A phenylalanine on a target helix, with a proline and two glutamines close by and basic side chains farther out, marks the site on this Rrf2 family transcriptional regulator from Alicyclobacillaceae. The binder is a helical minibinder of 82 residues.

Target: MKVSRKTEYGLRAMVALASMAGVDRTVPLRQVAEAESIPEQFLDQIMAKLRRAGFVTSVRGAGGGYQLSRPPEAISIGALVRLLEGSLAPIACVTEEGNESPESVCDLYRSCRTRNVWMRVAVAVTNALDALTLADVMYDDIPLHA

Starting binder: GFARFLRAFAAAYERHREDASDDLPDDEDNRRFLVSAKRALEELARANGLSLRIEMDDEEADDDDFERLFQILYALFRRLQQ

Here is the predicted structure of the unmutated complex.
Amino acid sequence: MKVSRKTEYGLRAMVALASMAGVDRTVPLRQVAEAESIPEQFLDQIMAKLRRAGFVTSVRGAGGGYQLSRPPEAISIGALVRLLEGSLAPIACVTEEGNESPESVCDLYRSCRTRNVWMRVAVAVTNALDALTLADVMYDDIPLHA
Amino acid sequence: GFARFLRAFAAAYERHREDASDDLPDDEDNRRFLVSAKRALEELARANGLSLRIEMDDEEADDDDFERLFQILYALFRRLQQ
């Protein structure tokens, strides 16, 4: 599974924002961009998407910036990755729940013997990511054996 | 260094940025960003004596182009450090 730079930097920006301010104060976009070495204009597009989806709020003007909409414990990593990547499914013909995708264009899907592999991967990835919160990532508290 | 490079990119981006509409759909807002970013990268390369032409379908620019432009930005920075 290959994660886009948009997703990688979106997650890094969220962790940085949570670490710098939590939900109680704003952090200027430039400060996040500098801390994570992300071009500010690209980060602006990522943050706009996160804002529209309700993960962050923005404040304009001097002293403005971004802050989390809710506590890091209430922000799902699976939800963030889904927003930024579009789908957690490993291939186009499988849903995140491990079923046949209604948007599948694969002519061989119904006869494909390998789809069970990808259905199991889809479920495993979805379960793993949906079990994580932003707080888990911030504090290195990821339960690898849960 | 990289900070100076990013300021130069930001300046080029502002010269190519289209007027923001209030409530553009996410896809159109992203498409406009990608077109402006492409032109800024080409201008920045040209200003530094490099011939850079980015192949992109401006009308259908999407997240694949976002990823590619990200990579081109870093590749240009590395080239200018040599």
């Amino acid at each position: 599974m290959k994660v886009s730079r948009k997703t990688e930097y979106g997650l890094r920006a969220m962790v940085a924002l949570a670490s710098m301010a939590g939900v109680d104060r704003t952090v200027p976009l430039r400060q996040v961009a500098e801390a994570e070495s992300i071009p500010e204009q690209f980060l602006d597009q990522i943050m706009a998407k996160l804002r529209r989806a309700g993960f962050v709020t923005s404040v304009r003007g001097a002293g403005g910036g971004y802050q989390l909409s809710r506590p890091p414990e209430a922000i799902s990593i699976g939800a963030l990755v889904r927003l930024l990547e579009g789908s957690l499914a490993p291939i186009a013909c499988v849903t995140e729940e491990g079923n046949e995708s209604p948007e599948s264009v694969c002519d061989l899907y119904r006869s494909c013997r390998t789809r069970n592999v990808w259905m199991r991967v889809a479920v495993a990835v979805t379960n793993a990511l949906d079990a994580l919160t932003l707080a888990d990532v911030m504090y290195d508290d990821i339960p690898l054996h849960a | 260094g990289f900070a100076r490079f990013l300021r130069a990119f930001a300046a080029a981006y502002e010269r190519h940025r289209e007027d923001a509409s209030d409530d553009l759909p996410d896809d159109e807002d992203n498409r406009r960003f990608l077109v402006s970013a492409k032109r800024a990268l080409e201008e920045l390369a040209r200003a530094n004596g490099l011939s850079l032409r980015i192949e992109m379908d401006d009308e259908e620019a999407d997240d694949d182009d976002f990823e590619r432009l990200f990579q081109i930005l870093y590749a240009l920075f590395r080239r200018l450090q040599q």

Every structure and effect on binding here is a computed estimate, presumably reasonable, and none has been measured.

At the start, target Phe42 is surrounded by binder Phe9 from helix 1, Phe33 from helix 2, and Phe66, Leu69, Phe70 and Leu73 from helix 3. This design is our first running best.

The first design carries F33Y and D63E, and is predicted to be far looser than the running best. Binder Phe33 lies against target Gln41, Phe42 and Gln45, while binder Asp63 pairs with target Lys6. With an added hydroxyl and a longer acid, the binder cannot be placed reliably, and either change could be responsible.

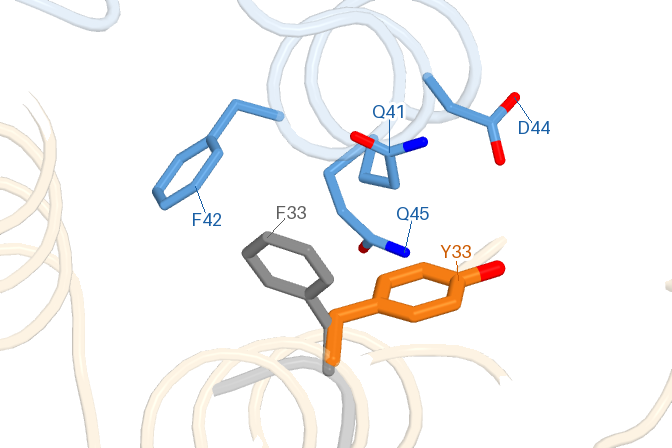
F33Y is overlaid on the earlier pose near target Gln41, Phe42 and Gln45, with the old side chain gray, the new one orange and target residues blue. The close-ups each come from a single predicted structure, whose polar contacts are dashed; the text goes by what most predictions agree on, which may be fewer bonds.

With F66D and F70L, modelled binding is far looser. Binder Phe66 normally contacts target Lys6, Phe42, Gln45 and Ile46, and binder Phe70 covers target Arg5, Tyr9, Pro39 and Phe42. No dependable complex emerges. I suspect the cost of burying a carboxylate, though the mutations are not separated.

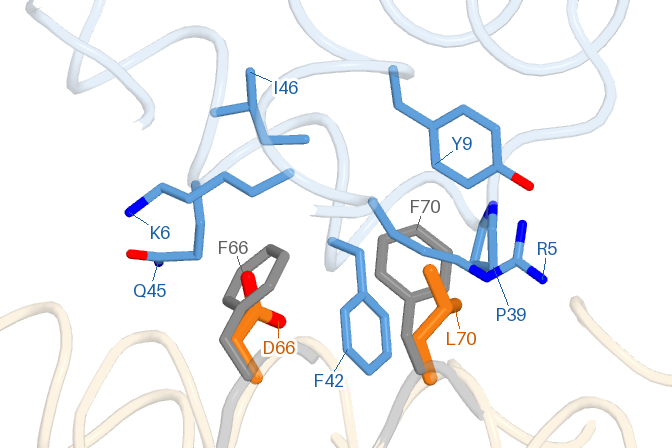
F66D and F70L are overlaid on the earlier pose beside target Lys6, Tyr9, Phe42 and Ile46.

According to the prediction, D63S with F70Y makes the binder worse at holding the target. Serine cannot form the salt bridge to target Lys6, and tyrosine brings a hydroxyl to a largely nonpolar contact. The placement is too uncertain to read new contacts from.

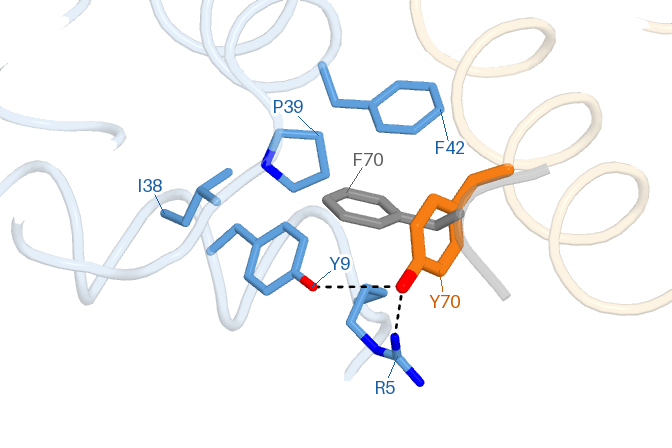
F70Y is shown with target Arg5, Tyr9, Pro39 and Phe42.

Following D26G and F33Y, the binder is expected to bind far less tightly. Glycine removes the helix 2 salt bridge to target Arg52 and may loosen the helix, and again there is no trustworthy pose. Both designs with binder Tyr33 fare badly, which casts suspicion on its hydroxyl.

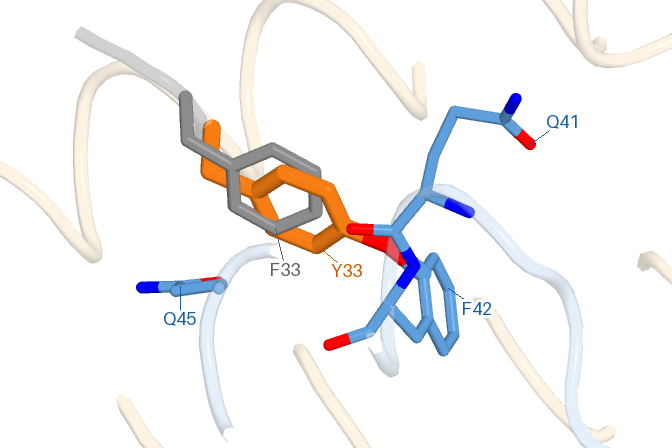
F33Y is shown with target Gln41, Phe42 and Gln45.

Next come F2V and F66L, predicted to be far looser than the running best. Binder Phe2, on helix 1, only grazes target Ser37, so losing the well-packed ring at 66 seems the likelier cause. The variant has no reliable placement to check that against.

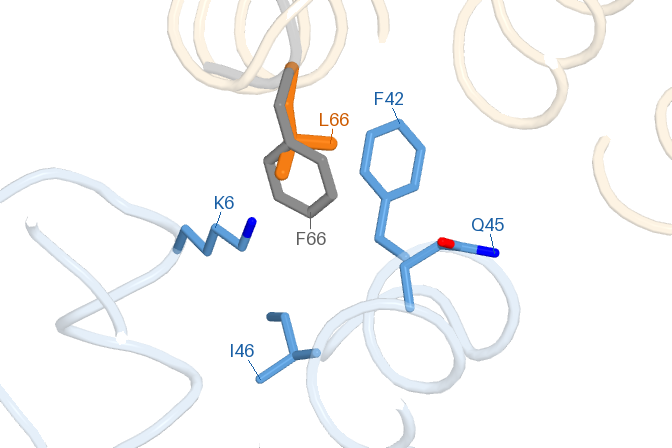
F66L is overlaid on the earlier pose among target Lys6, Phe42, Gln45 and Ile46.

With D26Q and Q71D, the binder is modelled to bind more tightly. Binder Gln26 trades the salt bridge with target Arg52 for a hydrogen bond. Position 71 on helix 3, previously without a steady partner, now forms a salt bridge with target Arg5, plausibly the source of the gain. Hydrogen bonds also appear from binder Asp29 to target Gln45 and from binder Glu67 to the backbone of target Lys6. Both mutations carry forward.

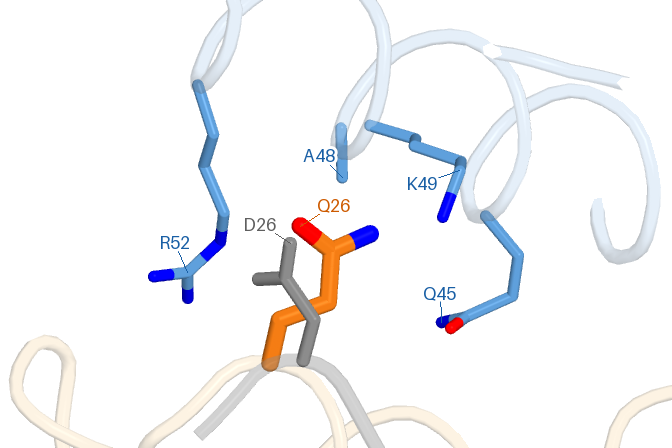
D26Q is shown with target Gln45, Lys49 and Arg52.

The prediction has Q26D with F70V making the binder better at holding the target. The salt bridge to target Arg52 returns, while binder Val70 keeps target Arg5, Tyr9 and Phe42 but gives up Pro39. Neighbouring helix 3 packing thins too, so the restored charge pair may be what pays, though nothing isolates it. This becomes the running best.

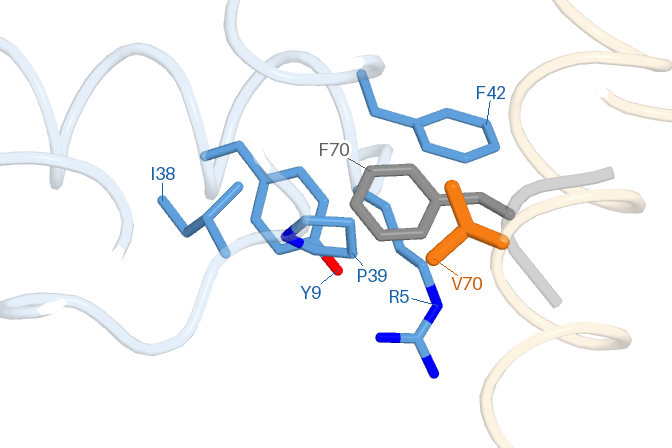
F70V is shown with target Arg5, Tyr9, Pro39 and Phe42.

Following L6D and V70L, binding is expected to tighten. Binder Leu70 reaches target Pro39, which valine missed. On helix 1, Asp6 still rests on that proline and adds a hydrogen bond to the backbone of target Glu40, despite the nearby like charge. Binder Ala10 now meets target Gln41, and binder Leu73 regains target Phe42. Either mutation could help, and both are kept.

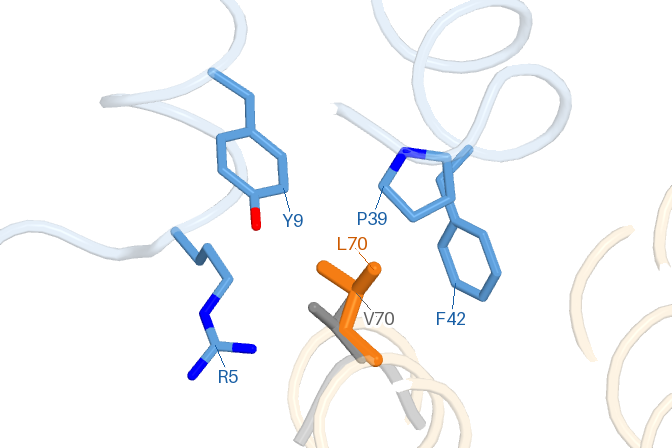
V70L is shown with target Arg5, Tyr9, Pro39 and Phe42.

Then come Y13S and L70T, predicted to be looser than the running best. On helix 1, serine scarcely reaches target Gln41, where tyrosine packed. Binder Thr70 hydrogen-bonds to target Arg5 but loses target Pro39, suggesting that the new polar contact does not repay the lost packing.

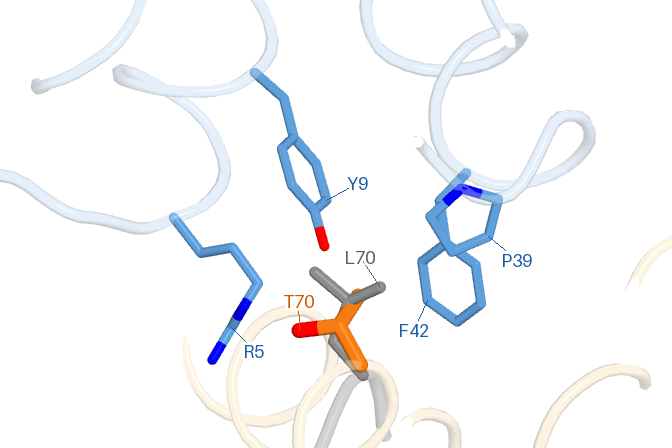
L70T is shown with target Arg5, Tyr9, Pro39 and Phe42.

With F2Y and L70E, modelled binding is looser. Binder Tyr2 only brushes target Pro39, where phenylalanine now packs. Binder Glu70 keeps leucine's contacts and adds a salt bridge to target Arg5 and a hydrogen bond to target Tyr9. The contacts hardly explain the loss, though stripping water from a carboxylate may be costly.

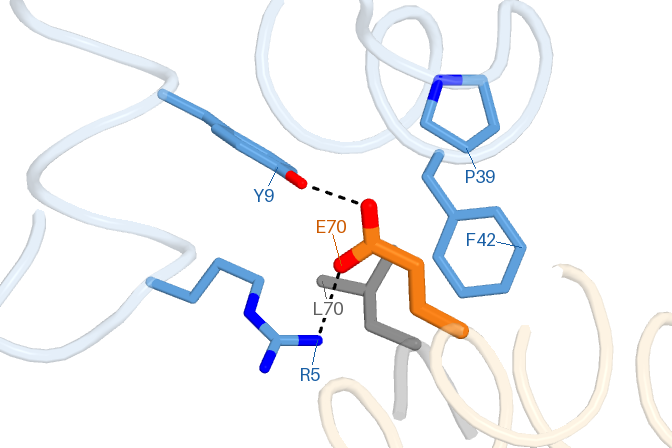
L70E is shown with target Arg5, Tyr9, Pro39 and Phe42.

According to the prediction, F33Q with F66Y makes the binder far worse at holding the target. Both original rings touch target Phe42, whereas neither replacement keeps a steady contact, and the binder sits differently altogether. Added polarity in this nonpolar cluster probably undoes the original fit.

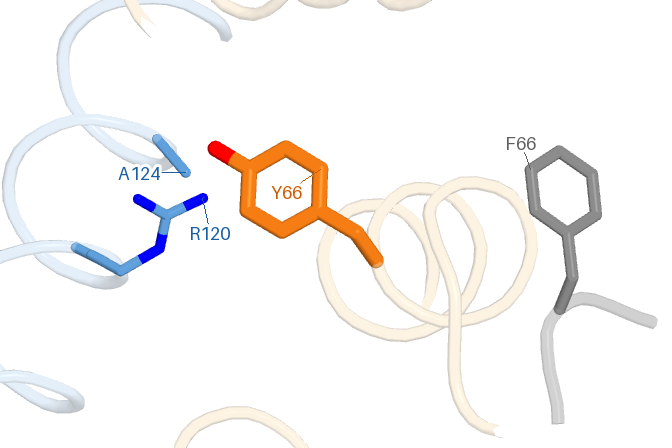
F66Y is shown with the old binder overlaid on the new pose, alongside target Arg120 and Ala124.

Following F33G and A37W, the binder is expected to bind far less tightly. Binder Gly33 merely skims target Gln45. One turn along helix 2, where alanine hardly met the target, tryptophan takes over the contacts with target Gln41, Phe42 and Gln45. Reaching the same residues from another position is apparently no substitute, and glycine may also weaken the helix.

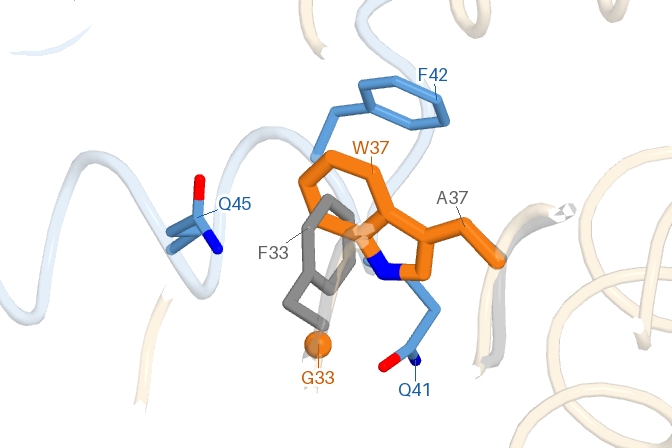
F33G and A37W are shown with target Gln41, Phe42 and Gln45.

The pair D29N and Y74F is predicted to be about level with the running best. Binder Asn29 on helix 2 loses the hydrogen bond to target Gln45. Binder Phe74 on helix 3 loses the one to target Tyr9 but still lies against target Arg5 and Pro39. Both bonds seem dispensable, and the running best stays as it is.

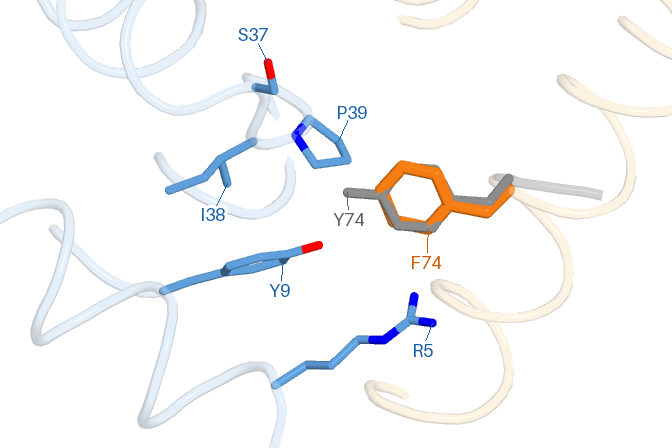
Y74F is shown with target Arg5, Tyr9 and Pro39.

With F66V and E67D, modelled binding is far looser. Binder Asp67 preserves glutamate's contacts, including hydrogen bonds to the backbone of target Arg5 and Lys6. Binder Val66 keeps target Lys6 and Phe42 but falls short of Gln45 and Ile46, so the missing ring is the likelier cause.

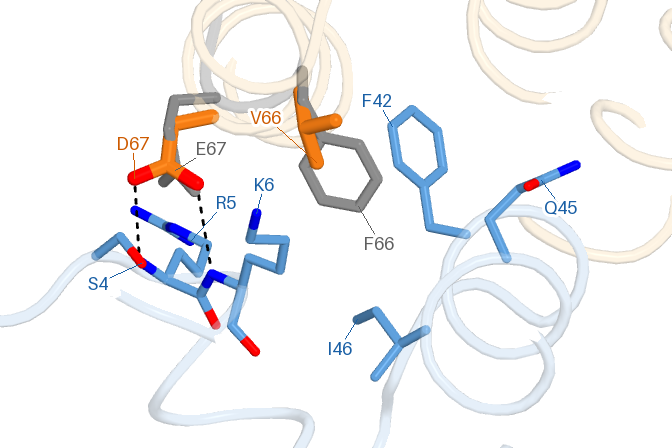
F66V and E67D are shown with target Arg5, Lys6, Phe42, Gln45 and Ile46.

By the prediction, D19E with L73Y leaves the binder about as good at holding the target. Binder position 19 lies in a loop, with no steady contact either way. Binder Tyr73 keeps target Pro39 and loses Phe42, while binder Phe2 picks up target Ser37 and Ile38, perhaps compensating. Neither mutation is kept.

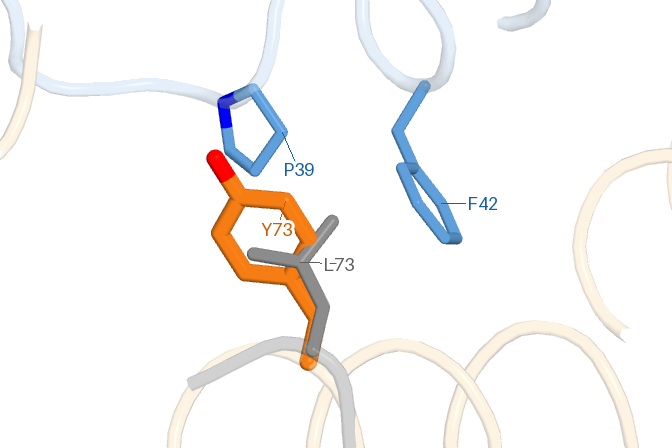
L73Y is shown with target Pro39 and Phe42.

Following L70Y and L73N, binding is expected to be far weaker. Binder Tyr70 touches the same residues as leucine, but binder Asn73 loses target Pro39, and binder Tyr74 lets go of target Arg5 and Tyr9. The larger ring may crowd its neighbour, and an amide probably makes a poor partner for target Phe42.

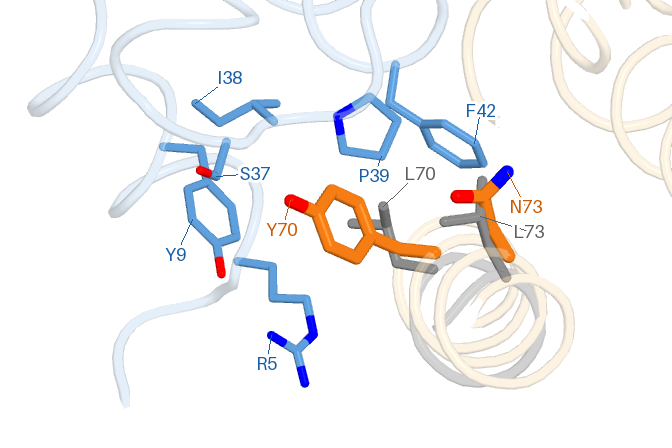
L70Y and L73N are shown with target Arg5, Tyr9, Pro39 and Phe42.

The design with F33I and L73F is predicted to be looser than the running best. Binder Ile33 retains only target Gln45, and binder Phe73 only target Pro39. Both leave target Phe42, which suggests that shape matters here as well as hydrophobicity.

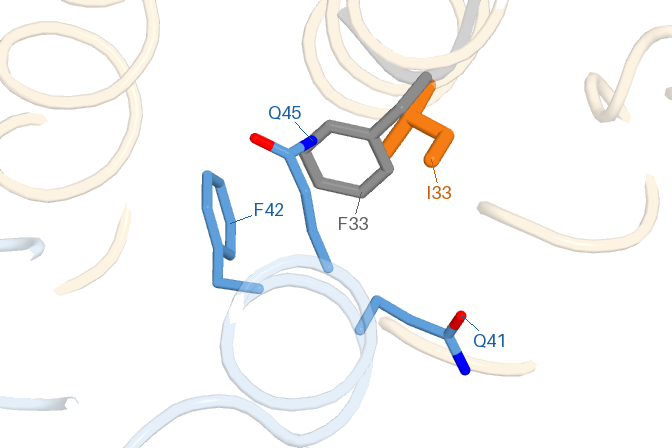
F33I is shown with target Gln41, Phe42 and Gln45.

The best design overall is the eighth, which differs from the start by L6D, F70L and Q71D. It is predicted to bind far better than the start, with a confidently modelled interface.

Best binder: GFARFDRAFAAAYERHREDASDDLPDDEDNRRFLVSAKRALEELARANGLSLRIEMDDEEADDDDFERLLDILYALFRRLQQ

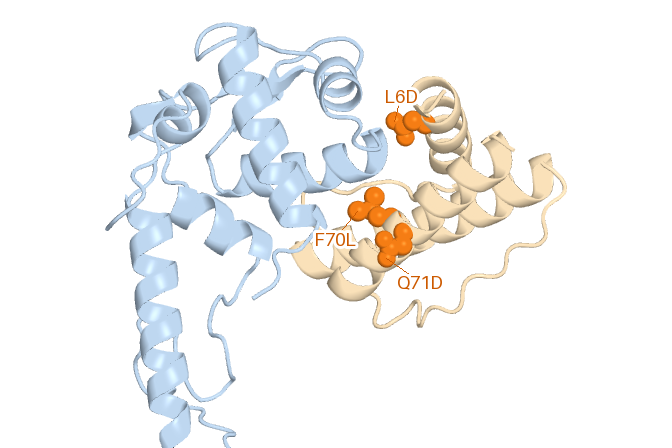
The whole final complex has the target in pale blue and the binder in pale orange, with side chains that differ from the start as orange spheres.

The predictions favor a nonpolar enclosure around target Phe42 and Pro39, although the mutations come in pairs and single-position preferences remain inferences. Binder positions 33 and 66 appear to carry the interface and want phenylalanine, since every design replacing either fares worse. Leucine suits binder position 70, with valine or phenylalanine workable, and position 73 takes leucine or tolerates tyrosine. Binder Phe9, Tyr13 and Leu69 complete the packing around target Gln41 and Phe42.

At the rim, the predictions favor binder aspartates at 26, 63 and 71, facing target Arg52, Lys6 and Arg5 respectively, with binder Asp6 and Glu67 bonding to the target backbone. The hydrogen bonds from binder positions 29 and 74 look optional. What they disfavor is shrinking or hydroxylating the two central phenylalanines, or putting a polar side chain at binder position 70, even one that finds a hydrogen bond or salt bridge.